# Minibinder interface with a Microbacterium homeodomain-like protein

The binder covers an exposed β-strand edge and the neighbouring helical surface of its target, a homeodomain-like domain-containing protein from Microbacterium. All structures and binding effects described here are model predictions, and experiments might show something different.

Target sequence: MTGDSGGKDSDSGVETFTATVEYLPDDDARPIEIGGPALTLRSPGTLVVDHHPRIGLETRIRVSASGSFWLRILSVAIESYGAEEVNSEDLRNVRVIDLLRQHLPPLAGWTPFTSHALASETFSSAIRDQWPSPGAMGEVARTYNVALALRLHPIKAVTDAFGISRSTAHRWINQCRESGLIVSG

Starting binder, 71 residues: MSARNYNAIYMPQLFGFIGEFGRAKRVSNIRVSEDENELVFDVETDKGRFRVRIVWDPDNPRKKTLTITRI

Backbone model:
Amino acid sequence: MTGDSGGKDSDSGVETFTATVEYLPDDDARPIEIGGPALTLRSPGTLVVDHHPRIGLETRIRVSASGSFWLRILSVAIESYGAEEVNSEDLRNVRVIDLLRQHLPPLAGWTPFTSHALASETFSSAIRDQWPSPGAMGEVARTYNVALALRLHPIKAVTDAFGISRSTAHRWINQCRESGLIVSG
Amino acid sequence: MSARNYNAIYMPQLFGFIGEFGRAKRVSNIRVSEDENELVFDVETDKGRFRVRIVWDPDNPRKKTLTITRI
């Protein structure tokens, strides 16, 4: 007989989490294309994540697109503005690359094609039906390029977004590359 | 950036970002406000089900507030 009825559920879990997030380009930031056309970031700049009501931390992640087709993290600052110290558990819980992945695209003005592909089966089905139209190729290439910019697995992003096999995704990406839509790096 | 555009861009394979909420498996119940500054959806992760609400600052498209609530 074990006492595993211990409040797993209770609480541990966060009931409500709120963050205020802002992307602050540097004063001299320029629009830099990342990985292909229409994927632009004003670079360099800082993503500021304010974990206000619950954690009392501010995380600032300075990034640059300069010199590569994916985001480079230039610095990370984590600061408490409540009464709490910043401890090793806080540092482990602030997952810098995941914060960039979640928050930066909507604040960078990146176009809707990747999110539409990931969130809507109707859109994904339409892309499959239209392949290899210029519009479909554009959306598939952008999904690949966004994944690359955020250091995700780009082929997996395409298979997941469009509901296609890995072999189909490779074939589609090769066609996009032949059309100049993928930066070879 | 409008919430409708966010609905098209940001889901679930990119959504496993804050460790206590887990990795997203499925997104559902996506709703966009009439002024397009608010997006709400539900997400199922390996750690439970959550409702995500994102509100962009109407005067600053580079700023938003994100709220996640266990449901």

Binder strand 4 pairs with the target backbone from E15 to Y23, while binder helix 1 and the following loop lie against the helical surface. Each mutant is built on and compared with the baseline, the best design up to that point. Substitutions are always in the binder, and target residues are labelled as such.

## The strand pairing and its surroundings

Q13V in helix 1 and R62E just before strand 4 together have a strongly negative predicted effect. In the baseline, Q13 only grazes target D160, whereas R62 pairs with the backbone of target Y23 and rests against target Y23 and P25. The mutant cannot be placed reliably. Charge reversal may disturb this end of the pairing, but neither substitution is tested alone.

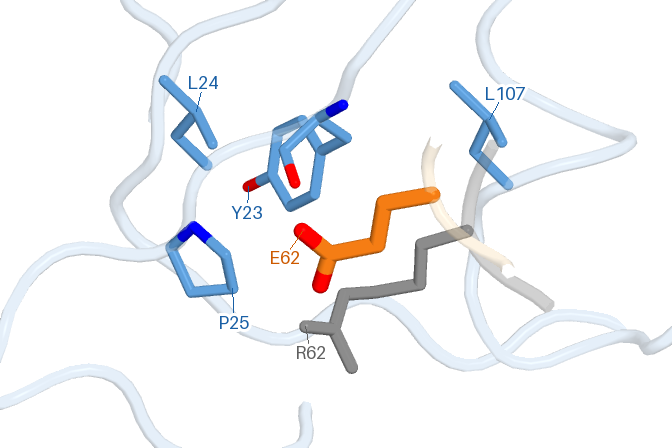
R62E near target Y23, L24, P25 and L107, with the old side chain gray, the new one orange and target residues blue. Each close-up shows one of several predicted models, with close polar atoms joined by dashes; the discussion ignores those that don't recur across predictions.

For M1L at the N-terminus with K63F in strand 4, the predicted effect is strongly negative. M1 originally brushes target W110, and K63 lies across target T20 and E22. Phenylalanine plausibly suits that polar, acidic patch less well than lysine, although there is no dependable pose to confirm this.

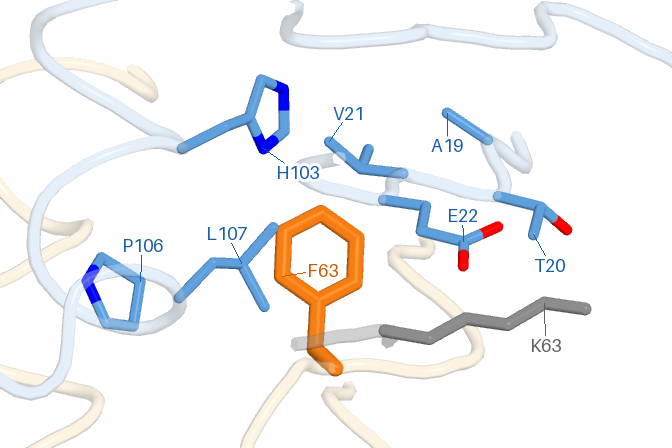
K63F, with the mutant laid onto the baseline pose, near target T20, V21 and E22.

Combining the loop substitution I18V with K64P and L66V in strand 4 gives a strongly negative predicted effect. Beforehand, I18 hardly reaches target Q102, while K64 and L66 form backbone hydrogen bonds with target V21 and A19, respectively. No convincing pose remains. Proline lacks an amide hydrogen and fits poorly in a paired strand, making it the likeliest cause.

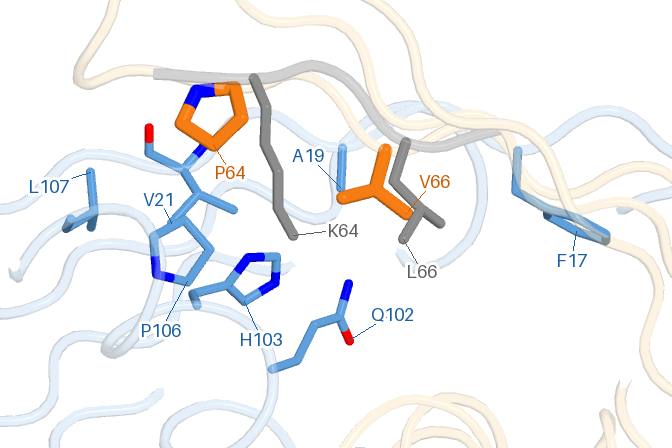
K64P and L66V beside target A19, V21, H103 and L107.

Y10E in helix 1 plus I68V in strand 4 has a negative predicted effect. Position 10 has no stable target contact in either model. V68 keeps the backbone bond to target F17 and adds packing there, while the binder shifts and its own F17 leaves target D98. These contacts do not clearly explain the decline.

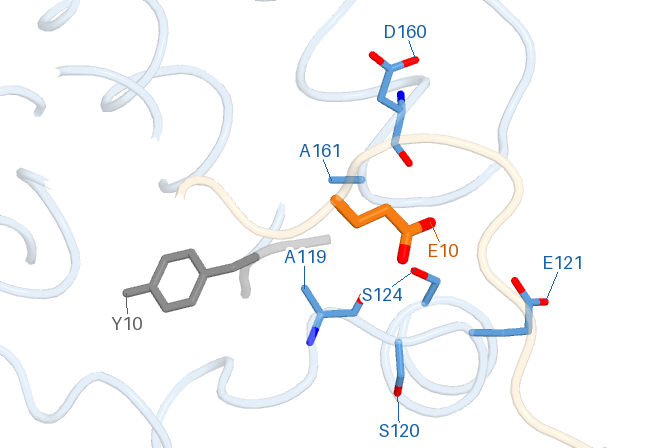
Y10E, with the old binder laid onto the new pose, near target A119, E121 and D160.

## Helix 1 and the strand 4 side chains

The predicted effect of I9T in helix 1 is neutral. Isoleucine only skims target F113, T114 and L118, and the smaller, polar threonine makes no lasting contact in the shifted pose. Those light contacts appear dispensable.

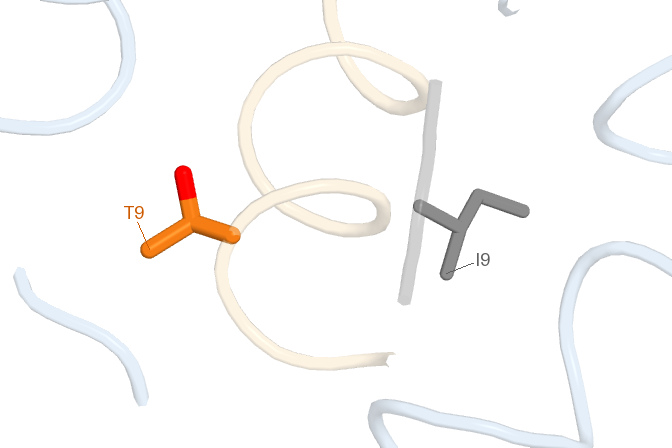
I9T, with the old binder laid onto the new pose and no target residue close enough to draw.

With R70Y at the end of strand 4, the predicted effect is negative. Tyrosine retains the backbone bond to target E15 and adds packing against target E15 and F17, but the pose moves and binder F17 loses target D98. A positive charge beside the target's glutamate may be worth more than the added packing.

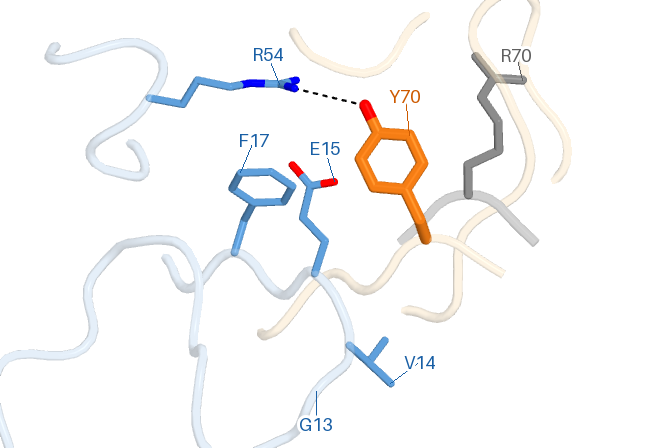
R70Y near target V14, E15, F17 and R54.

K64Y in strand 4 has a positive predicted effect and enters the baseline. Like lysine, tyrosine pairs with the backbone of target V21, hydrogen-bonds to target H103 and sits against target V21, H103 and L107. It also reaches target P106, so the ring probably fills this largely nonpolar groove between strand and helix better. The pose shifts and binder F17 again leaves target D98, which suggests that this loss alone does not explain the earlier declines.

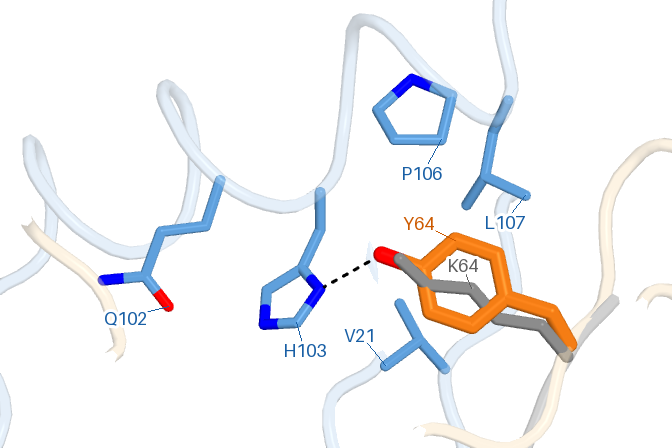
K64Y among target V21, H103, P106 and L107.

## The helical face and flanking loops

On the Y64 baseline, N7F in helix 1 is neutral in its predicted effect. Both side chains lean on target P106, so the larger ring finds no new partner. The binder moves, and T69 loses a hydrogen bond to target T16.

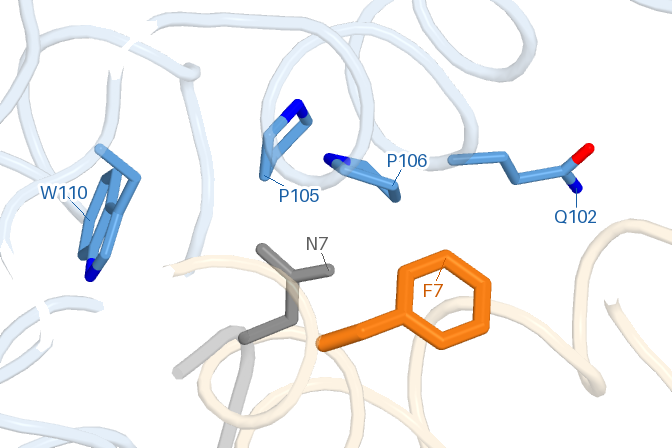
N7F near target Q102, P105, P106 and W110.

Pairing Y10L in helix 1 with T69R in strand 4 has a neutral predicted effect. In this baseline Y10 lies against target P105, V146 and L152, of which leucine only brushes V146. R69 trades the hydrogen bond to target T16 for glancing contacts. The shifted pose returns binder F17 to target D98, possibly offsetting these losses.

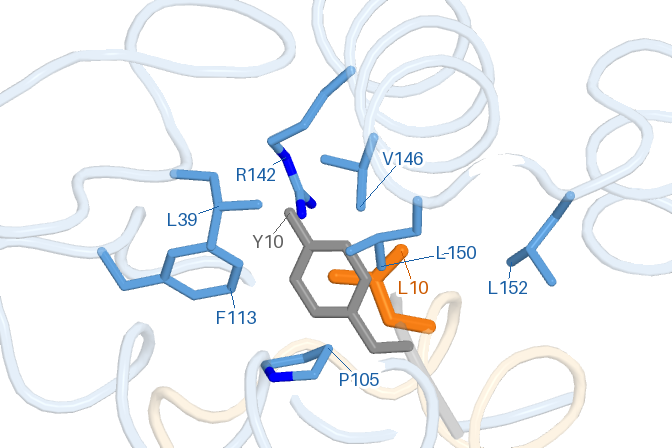
Y10L near target P105, V146, L150 and L152.

For R4Q in helix 1 and N60S in the loop before strand 4, the predicted effect is neutral. Position 4 has no persistent target contact either way. Serine drops the hydrogen bond from N60 to target E22, and the pose shift removes those from W56 to target P106 and from T69 to target T16. These bonds seem inessential here.

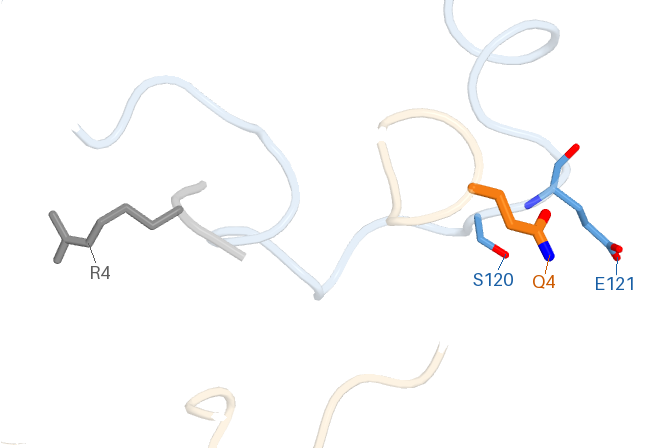
R4Q, with the old binder laid onto the new pose, near target S120 and E121.

Y6K in helix 1, F17Y in the following loop and L66G in strand 4 together have a negative predicted effect. Position 6 loses its packing against target H116. Position 17 keeps its backbone hydrogen bond to target Q102, but its packing moves from target L99, Q102 and H103 to D98. G66 still pairs with target A19, and the shifted binder gains contacts with target S115 and T20. Lost aromatic packing and a flexible glycine within the strand could both contribute.

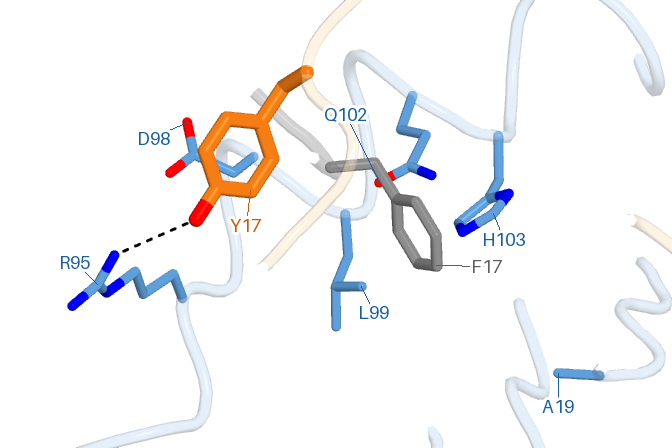
Binder F17Y near target D98, L99, Q102 and H103.

The predicted effect of M11F in helix 1 with L66I in strand 4 is positive, and both are carried forward. M11 has no stable target contact, whereas F11 meets target Q102 and P106. I66 preserves the backbone bond to target A19 and adds packing against target A19 and H103. The pose also shifts, and Y10 hydrogen-bonds to target E139. Better nonpolar coverage and isoleucine's preference for strands may both help, but the contributions cannot be separated.

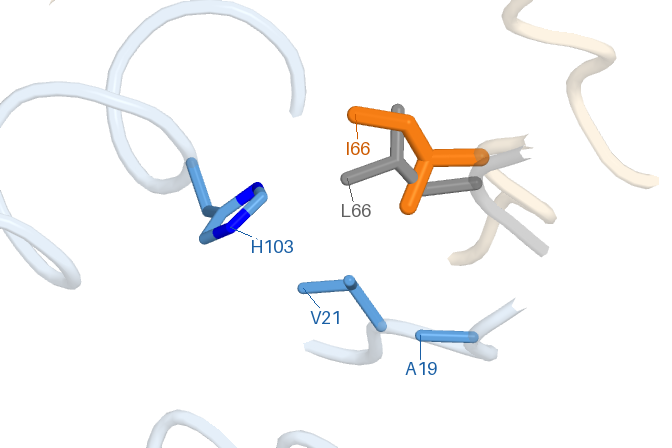
L66I beside target A19, V21 and H103.

## Helix 1 and the loop that follows it

N7F, now combined with the loop substitution I18S, has a neutral predicted effect. Phenylalanine stays against target P106 but cannot make asparagine's hydrogen bonds to that residue's backbone and to target W110. Position 18 swaps a faint contact with target Q102 for one with target R95. As the binder moves, Y10 exchanges target E139 for target T143 and V146, and I9 reaches target A161, so gains and losses may cancel.

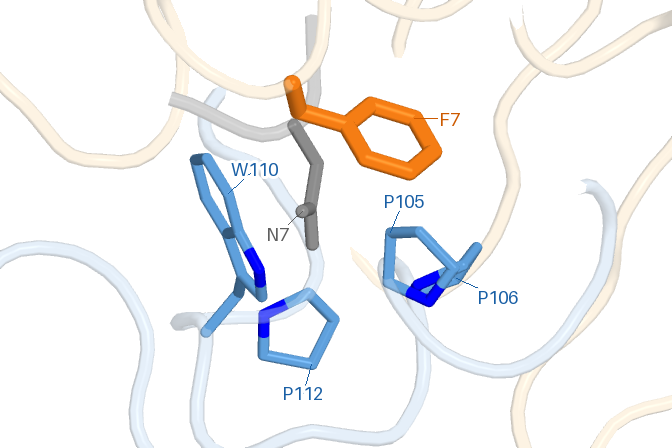
N7F near target P105, P106, W110 and P112.

With S2R near the N-terminus and F15Y just after helix 1, the predicted effect is neutral. Position 2 has no steady partner before or after. Unlike F15 in the baseline, Y15 settles against target R101, V146, L150 and L152, and helix 1 gains packing in the altered pose. The contacts do not explain why this brings no benefit.

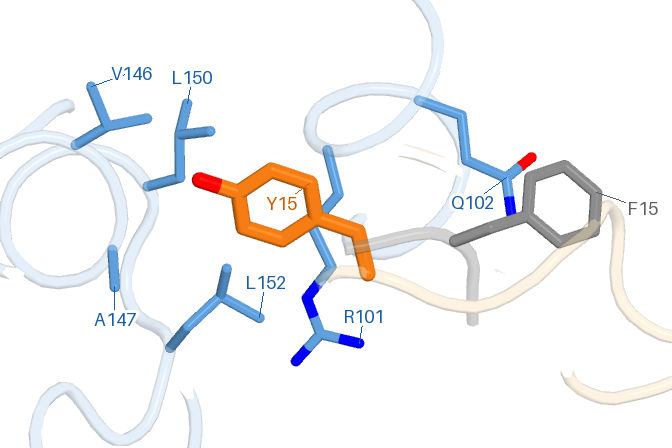
F15Y near target R101, V146, L150 and L152.

F11A, P12L and Q13M, all in helix 1, have a positive predicted effect and join the baseline. A11 sits against target P105 and P106, where F11 meets target Q102 and P106. L12 lightly touches target Q102, while proline has no stable contact, and position 13 moves from target A161 to target F123. M1, Y10 and L14 gain packing against target A119, F123 and T143, respectively, although W56 loses its hydrogen bond to target P106. Removing a helical proline, reducing bulk and adding a flexible nonpolar side chain may together seat the helix better.

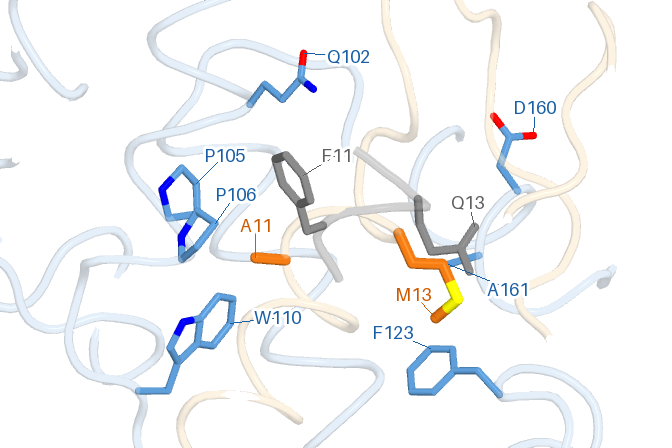
F11A and Q13M near target P105, P106, F123 and A161.

Y6F in helix 1, I18G in the loop and T69E in strand 4 produce a neutral predicted effect. F6 remains against target L118 but lacks the hydroxyl that bonds to target E139. Glycine gives up the packing of I18 against target D98 and R101, and position 69 still only skims target E15 and T16. Binder F17 gains a backbone hydrogen bond to target R101, while M1 leaves target A119 and Y64 loses its bond to the backbone of target H103. These losses appear tolerable in combination.

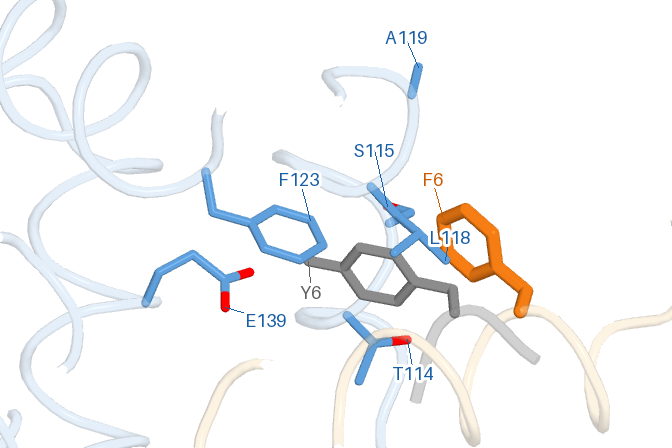
Y6F near target L118, F123 and E139.

## The whole interface

The best design comes from the F11A, P12L, Q13M mutant. Relative to the start it carries M11A, P12L, Q13M, K64Y and L66I. Their combined predicted effect is strongly positive, and the interface is modelled with confidence.

Final binder: MSARNYNAIYALMLFGFIGEFGRAKRVSNIRVSEDENELVFDVETDKGRFRVRIVWDPDNPRKYTITITRI

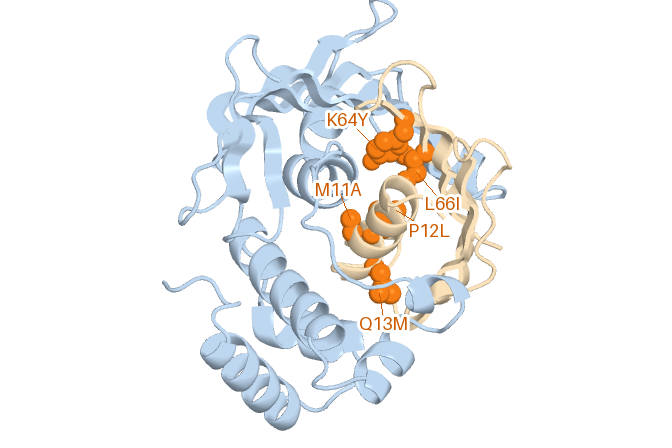
The final complex, with the target pale blue, the binder pale orange and side chains that differ from the start as orange spheres.

The predictions favor an unbroken strand pairing, with binder positions 62, 64, 66, 68 and 70 bonded to the backbone of target Y23, V21, A19, F17 and E15. Tyrosine at 64, in the groove beside target H103, P106 and L107, is the only gain traced to a single substitution. Isoleucine appears to suit 66, and arginine is preferred to tyrosine at 70, where it forms a salt bridge with target E15 in the final model.

On the helical face, the predictions favor a small residue at 11 against target P105 and P106, together with leucine at 12 and methionine at 13, the latter near target F123. Binder Y10 lies among target W110, F123, E139 and R142, and binder F15 covers target L150 and L152. Individual peripheral hydrogen bonds seem to matter less, and extra contacts alone do not ensure better predicted binding.

The substitutions to avoid are proline or glycine within strand 4, glutamate at 10 or 62, and phenylalanine at 63, though each of these cautions is inferred from a mutant with more than one change.